A nanobody against a DUF4326 domain-containing protein

The surface that this nanobody covered on its target, a DUF4326 domain-containing protein, was made almost entirely of loops. It combined a patch of aliphatic and aromatic side chains with lysines, an arginine and stretches of accessible backbone. Every structure and binding outcome described here came from computation, not experiment.

Target sequence: MCKVYNLKTDNIPPSAVYCGRGSRFGNPFKIGVDGTRKQVIERFKNEILPTLDVSELKGKDLVCFCKPLPCHCDAILEKANTPTLEI

Starting nanobody: QVQLQESGGGLVQPGGSLRLSCAASGFTSYDSLDYWVRQAPEKGLEWVSVINDRNGYTYYADSVKGRFTVSRDNAKNTLYLQMNSLKPEDAAQYYCAKFWEDKYGKDEEVRGQGTQVTVSS

Residues are numbered sequentially along each chain, not by an antibody scheme. Each variant was made from and compared with the baseline, the best design up to that point.

1. Asp107Thr altered a CDR3 aspartate that formed a salt bridge with target Arg21, lay against Lys30 and Ile31, and hydrogen-bonded to the Ile31 backbone. The short version was weaker predicted binding, and the starting design remained the baseline. The variant could not be placed reliably on the target, plausibly because threonine lacked the charge to pair with Arg21.

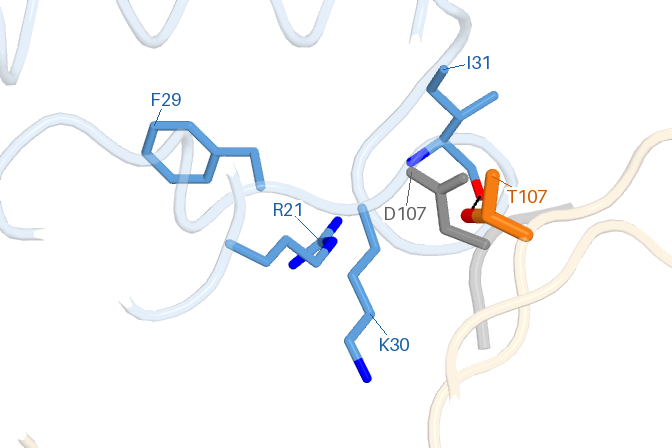
Asp107Thr is shown with the old side chain in gray, the new one in orange, and target Arg21, Phe29, Lys30 and Ile31 in blue. Each close-up shows one of several predicted models, with close polar atoms joined by dashes; the description keeps to bonds found in a majority of the models.

2. Asn52Ser shortened a CDR2 residue that only grazed target Leu7, Lys8 and Phe65. Under this replacement, predicted affinity held steady, and the baseline was unchanged. Ser52 settled against Leu7 and binder Arg54 reached Lys8, but binder Asn55 lost its hydrogen bond to the Lys8 backbone. These changes may have cancelled out.

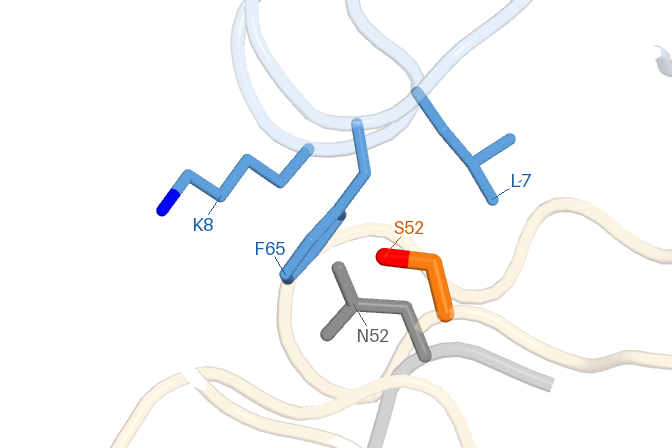
Asn52Ser is shown with target Leu7, Lys8 and Phe65.

3. Asp31Tyr replaced a CDR1 aspartate that rested against target Lys8 and formed a salt bridge with it. Modelled binding worsened, and the variant was dropped. No dependable binding geometry emerged, and loss of the charge pair was a likely cause.

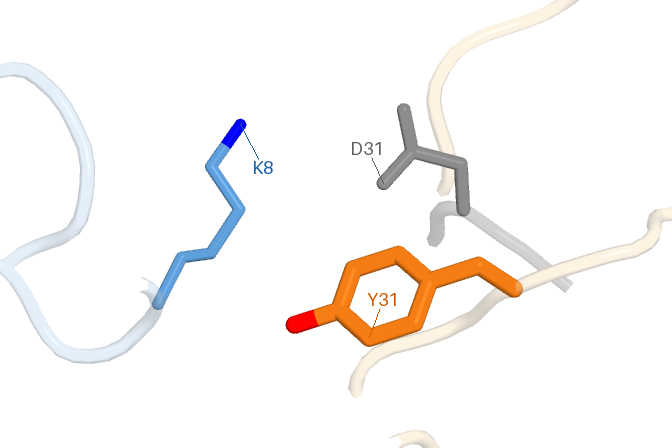
Asp31Tyr is shown beside target Lys8.

4. Asn52Asp put a negative charge on the CDR2 residue at the fringe of target Leu7, Lys8 and Phe65. The target was predicted to find this variant a looser partner, so Asn52 stayed. The model of the complex was uncertain. Since the two side chains are nearly the same shape, the cost may have come from shielding a carboxylate from water.

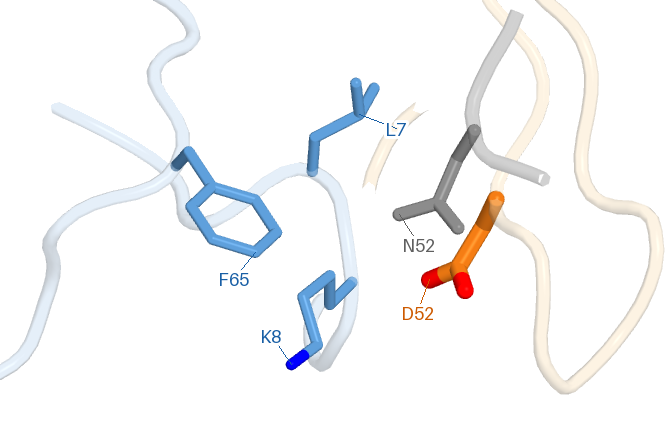
Asn52Asp is shown with target Leu7, Lys8 and Phe65.

5. Val50Ile added one carbon to a CDR2 side chain that sat against target Tyr18. In short, binding was predicted to weaken, and valine was retained. There was no trustworthy structure to inspect, but the result suggested little spare room beside the target's ring.

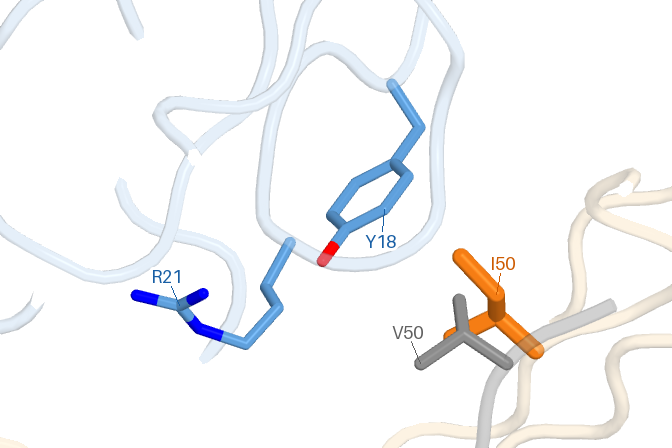
Val50Ile is shown with target Tyr18 and Arg21.

6. Tyr35His + Tyr57Asp + Glu109Ile changed one residue in each CDR. Tyr35 had touched target Arg21 and Gly22, Tyr57 had covered Leu7 and Ile12, and Glu109 had lain along Arg21 and Lys30. Computed affinity went down sharply, and all three were discarded. The variant had no well-defined position on the target. It gave up two tyrosine rings and an acid near basic residues, but the effects could not be separated.

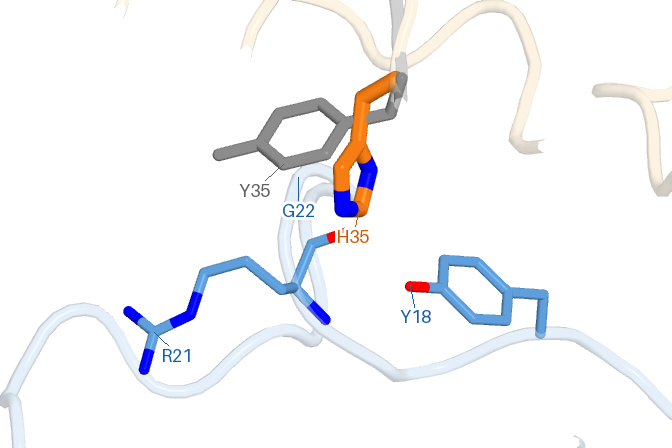
Tyr35His is shown with target Tyr18, Arg21 and Gly22, with the variant laid onto the earlier design's pose.

7. Lys106Asp reversed the charge of a CDR3 residue that leaned on target Gly32. Predicted binding worsened, and lysine stayed. The complex could not be modelled with confidence, though the short aspartate may have been unable to supply the contact made by lysine's long chain.

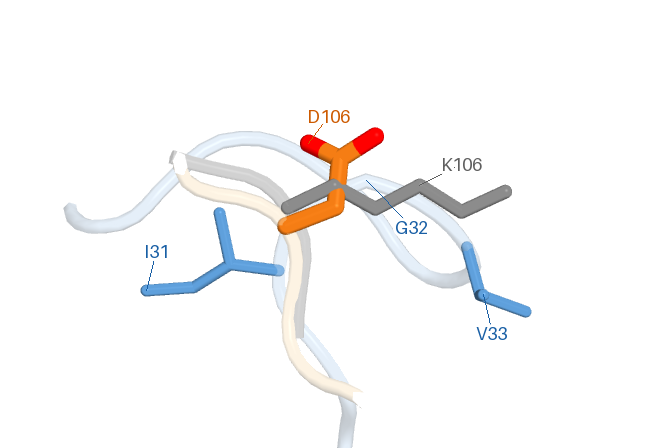
Lys106Asp is shown with target Ile31, Gly32 and Val33.

8. Leu33Ile + Tyr59Met + Glu109Asp spanned all three CDRs. Leu33 had contacted target Leu7 and Phe65, Tyr59 had covered Leu7, Ile12, Tyr18 and Val63, and Glu109 had touched Arg21 and Lys30. The target was expected to find this variant a far tighter partner, and it became the baseline. Ile33 met Lys8 and Phe65, Met59 kept the tyrosine's contacts except Ile12, and Asp109 formed a salt bridge with Arg21. Binder Val50 and Lys106 also reached target Leu7 and Val33, respectively, while binder Glu101 lost its salt bridge to Arg37. Better charge pairing and a closer nonpolar fit may both have contributed.

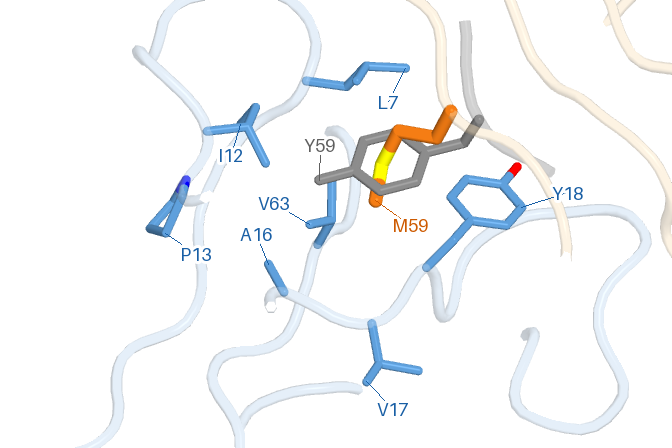
Tyr59Met is shown among target residues including Leu7, Ile12, Tyr18 and Val63.

9. Ile33Leu + Met59Tyr + Lys106Thr restored two starting residues and shortened a third. Ile33 had touched target Lys8 and Phe65, Met59 had touched Leu7, Tyr18 and Val63, and Lys106 had spanned Gly32 and Val33. The short version was far weaker predicted binding, and the baseline stood. Leu33 and Tyr59 resumed their original contacts, while Thr106 reached only Gly32, and binder Val37 lost contact with target Gly22. Keeping Asp109 was evidently not enough to offset these three replacements together.

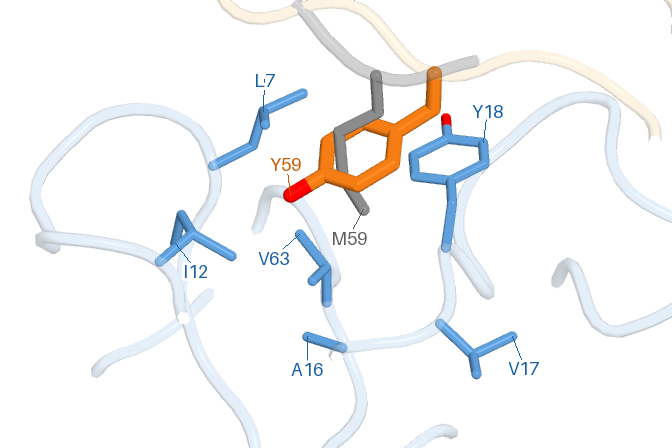
Met59Tyr is shown with target Leu7, Ile12, Ala16, Val17, Tyr18 and Val63.

10. Ile33Glu + Phe99Leu + Asp107Lys altered CDR1 and CDR3. Ile33 had met target Lys8 and Phe65, Phe99 had lain against Arg21 and Phe65, and Asp107 had held Arg21 and the Ile31 backbone. Predicted affinity fell steeply, and none was kept. No reliable complex emerged. A lysine facing Arg21, a carboxylate beside Phe65 and the missing aromatic ring were all plausible liabilities.

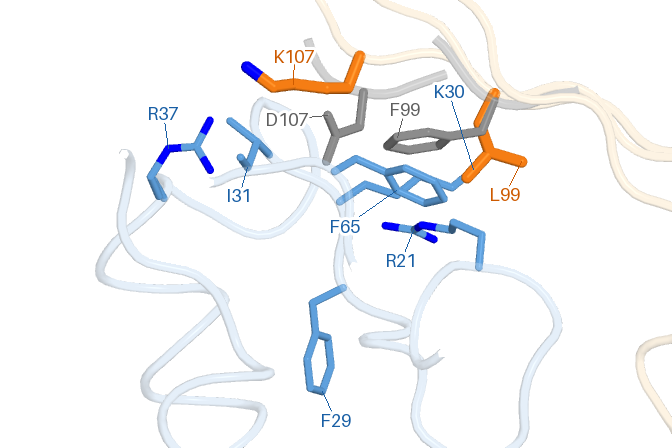
Asp107Lys and Phe99Leu are shown near target Arg21, Lys30, Ile31 and Phe65, with the variant laid onto the earlier design's pose.

11. Phe99Lys replaced only the CDR3 ring that contacted target Arg21 and Phe65. Modelled binding worsened greatly, and phenylalanine stayed. Lys99 still touched both residues, although binder Val37 and Lys106 lost target Gly22 and Val33, respectively. The likely problem was the kind of contact: an aromatic face suits both an arginine and another ring, whereas lysine brings like charges together.

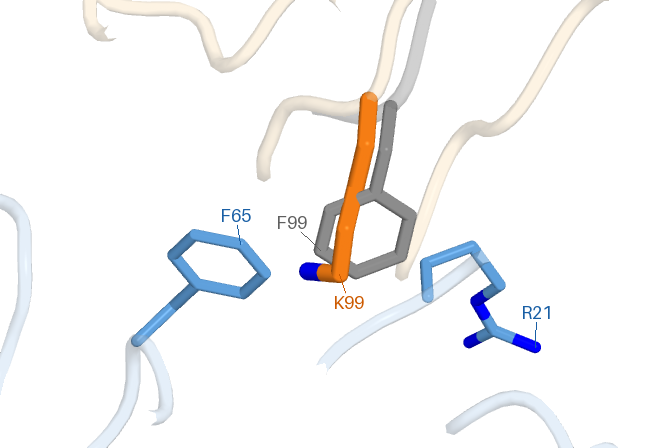
Phe99Lys is shown with target Arg21 and Phe65.

12. Asn52Trp enlarged a CDR2 residue that, in this baseline, rested on target Lys8. The target was predicted to find the variant an essentially unchanged partner, and it was not adopted. Trp52 also touched Lys8, but binder Asn55 lost its hydrogen bonds to the backbone of Leu7 and Lys8. The broad ring may have made up for the bonds it displaced.

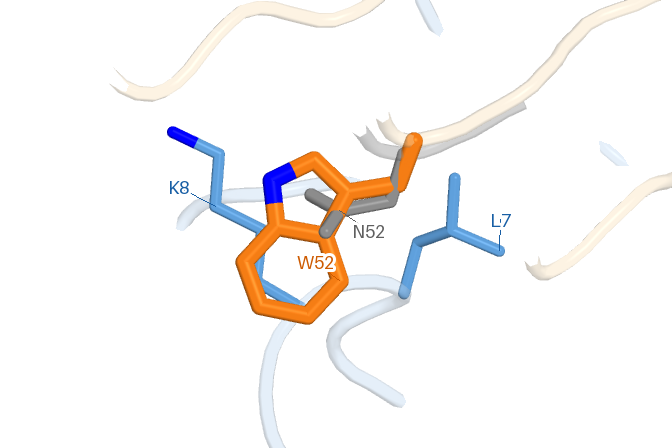
Asn52Trp is shown with target Leu7 and Lys8.

13. Tyr57Asn put a small amide in place of a CDR2 ring that covered target Leu7 and Ile12. In brief, binding was predicted to strengthen, and this variant became the baseline. Asn57 stayed against Leu7 and hydrogen-bonded to the backbone of Leu7 and Asp10, while binder Met59 gained contact with target Val17. The amide probably satisfied backbone groups that the ring had left unpaired.

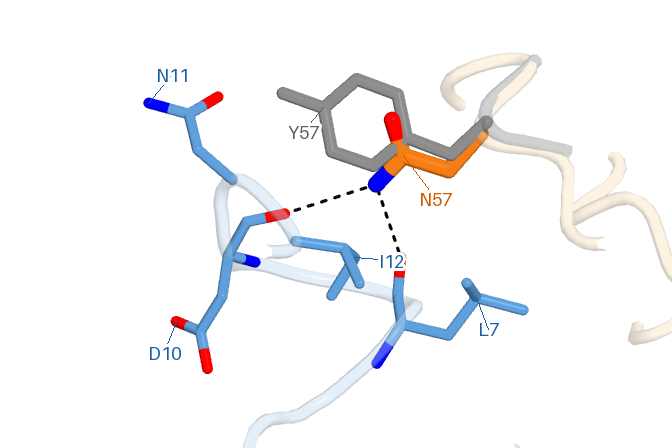
Tyr57Asn is shown with target Leu7, Asp10, Asn11 and Ile12.

14. Tyr35His + Asn57Tyr + Asp107Leu changed each CDR. Tyr35 had lain against target Arg21 and Gly22, Asn57 had bonded to the Leu7 and Asp10 backbone, and Asp107 had engaged Arg21, Lys30 and Ile31. Computed affinity dropped a long way, and the baseline was kept. The variant's placement was uncertain. Tyrosine at 57 and loss of the acid at 107 had each been unfavorable before, so both probably contributed, while the part played by His35 remained unknown.

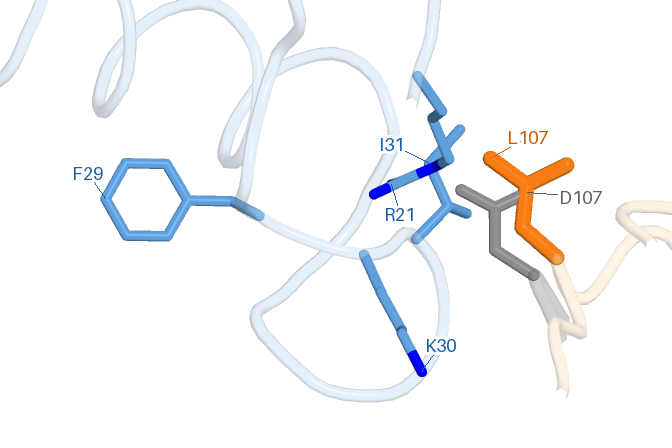
Asp107Leu is shown with target Arg21, Phe29, Lys30 and Ile31.

15. Asn52Ser came up again, with the CDR2 asparagine now lying against target Leu7 and Lys8. Predicted binding improved, and serine joined the baseline. Ser52 touched only Leu7, while binder Arg54 and Asn55 closed on Lys8 and binder Asp31 regained its salt bridge to that lysine. The smaller residue may have let its neighbors gather around Lys8. The same replacement had been neutral in variant 2, so its value apparently depended on the rest of the interface.

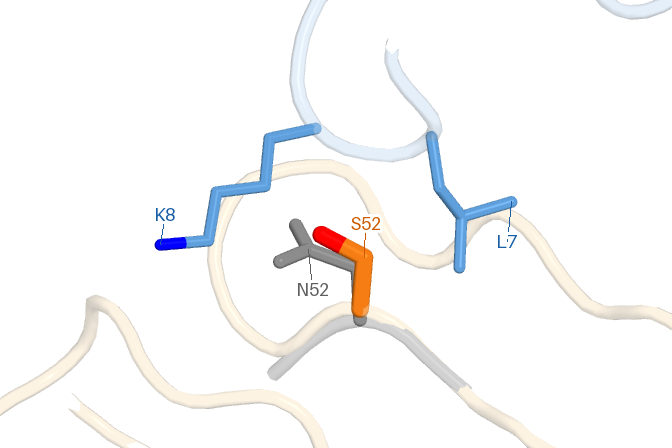
Asn52Ser is shown with target Leu7 and Lys8.

16. Ile33Leu moved the branch point of the CDR1 side chain that touched target Lys8 and Phe65. The target was expected to find this variant a looser partner, and isoleucine stayed. Leu33 kept Phe65 but lost Lys8. Because the two residues are isomers, this isolated replacement pointed to shape as the source of isoleucine's advantage.

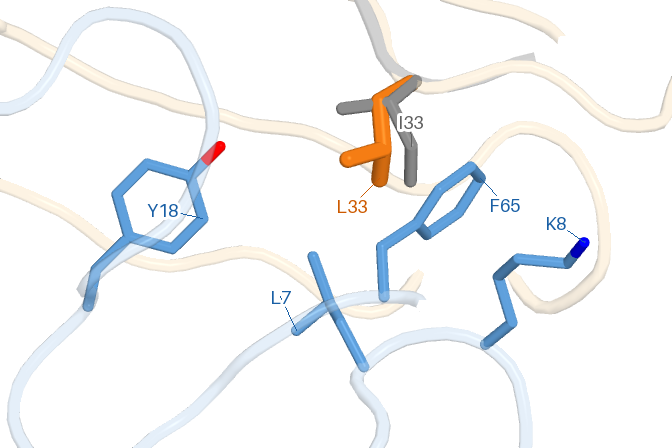
Ile33Leu is shown with target Leu7, Lys8, Tyr18 and Phe65.

17. Asp31Tyr + Lys106Ile + Asp109Trp removed three charges from CDR1 and CDR3. Asp31 and Asp109 had formed salt bridges with target Lys8 and Arg21, respectively, and Lys106 had lain across Gly32 and Val33. The short version was much weaker predicted binding, and the variant was set aside. Tyr31 merely brushed Lys8, Trp109 scarcely met Arg21 and Lys30, and Ile106 kept only Gly32. Binder Arg54 also left Lys8. The lost interactions probably outweighed a restored salt bridge from binder Glu101 to target Arg37.

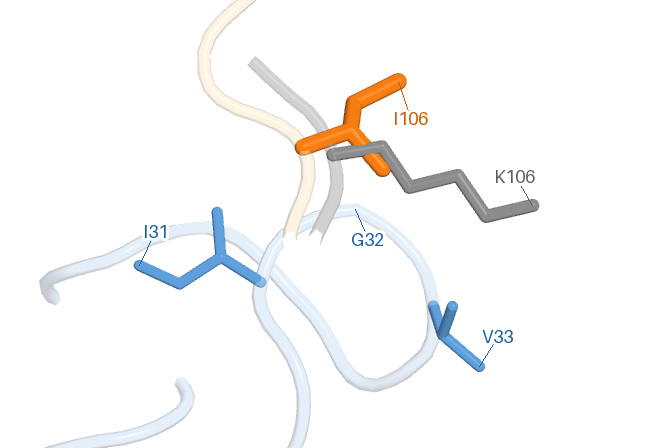
Lys106Ile is shown with target Ile31, Gly32 and Val33.

18. Ile33Leu + Arg54Lys + Met59Tyr altered CDR1 and CDR2. Ile33 had touched target Lys8 and Phe65, Arg54 had rested on Lys8, and Met59 had nestled among Leu7, Ile12, Val17, Tyr18 and Val63. Modelled affinity went down sharply, and the baseline stood. Leu33 traded Lys8 for Leu7, Lys54 made no lasting contact, and Tyr59 reached only Leu7 and Tyr18. Binder Asn57 also lost its bond to the target Asp10 backbone. The rigid ring may have fitted less well than methionine, although position 59 was never changed alone.

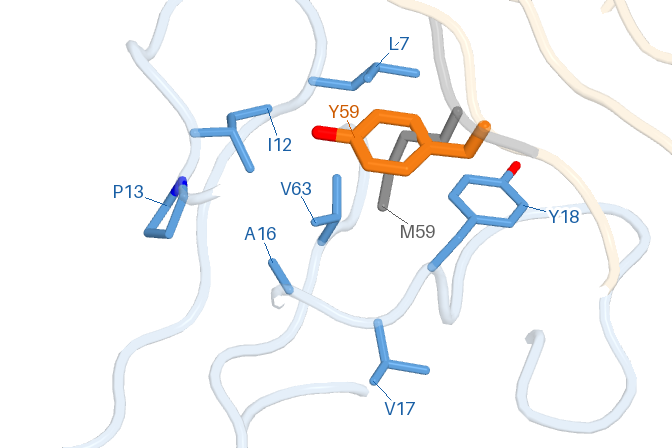
Met59Tyr is shown among target residues including Leu7, Ile12, Val17, Tyr18 and Val63.

The best design overall was variant 15, which carried Leu33Ile + Asn52Ser + Tyr57Asn + Tyr59Met + Glu109Asp. It was predicted to bind far better than the starting nanobody, and its interface was modelled with confidence.

Final nanobody: QVQLQESGGGLVQPGGSLRLSCAASGFTSYDSIDYWVRQAPEKGLEWVSVISDRNGNTMYADSVKGRFTVSRDNAKNTLYLQMNSLKPEDAAQYYCAKFWEDKYGKDEDVRGQGTQVTVSS

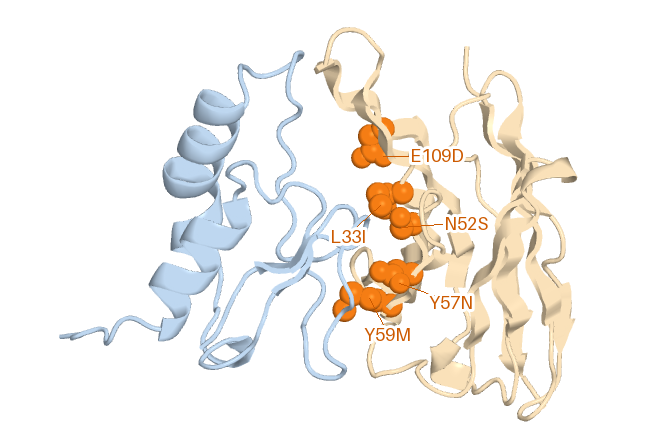
The whole final complex is shown with the target in pale blue, the binder in pale orange, and the side chains that differ from the start as orange spheres.

Around target Arg21, the predictions favored short acids at binder positions 107 and 109 and an aromatic ring at 99, with Asp107 also holding the target Ile31 backbone and Lys106 reaching along Gly32 and Val33. Binder Tyr35 and the framework residues Val37 and Trp47 covered target Gly22, though none was tested alone.

Around target Leu7 and Lys8, they favored aspartate at 31, isoleucine at 33, asparagine at 57 to bond with the backbone and, in that setting, a small serine at 52, with binder Arg54 and Asn55 close against the lysine. The nonpolar patch around target Tyr18 was best served by a compact valine at 50 and, on the evidence of combined replacements only, a flexible methionine at 59.

The predictions argued against removing the acids that faced target Lys8 and Arg21, placing a positive charge at 99, adding an acid at 52 or 106, enlarging Val50, or exchanging Ile33 for leucine.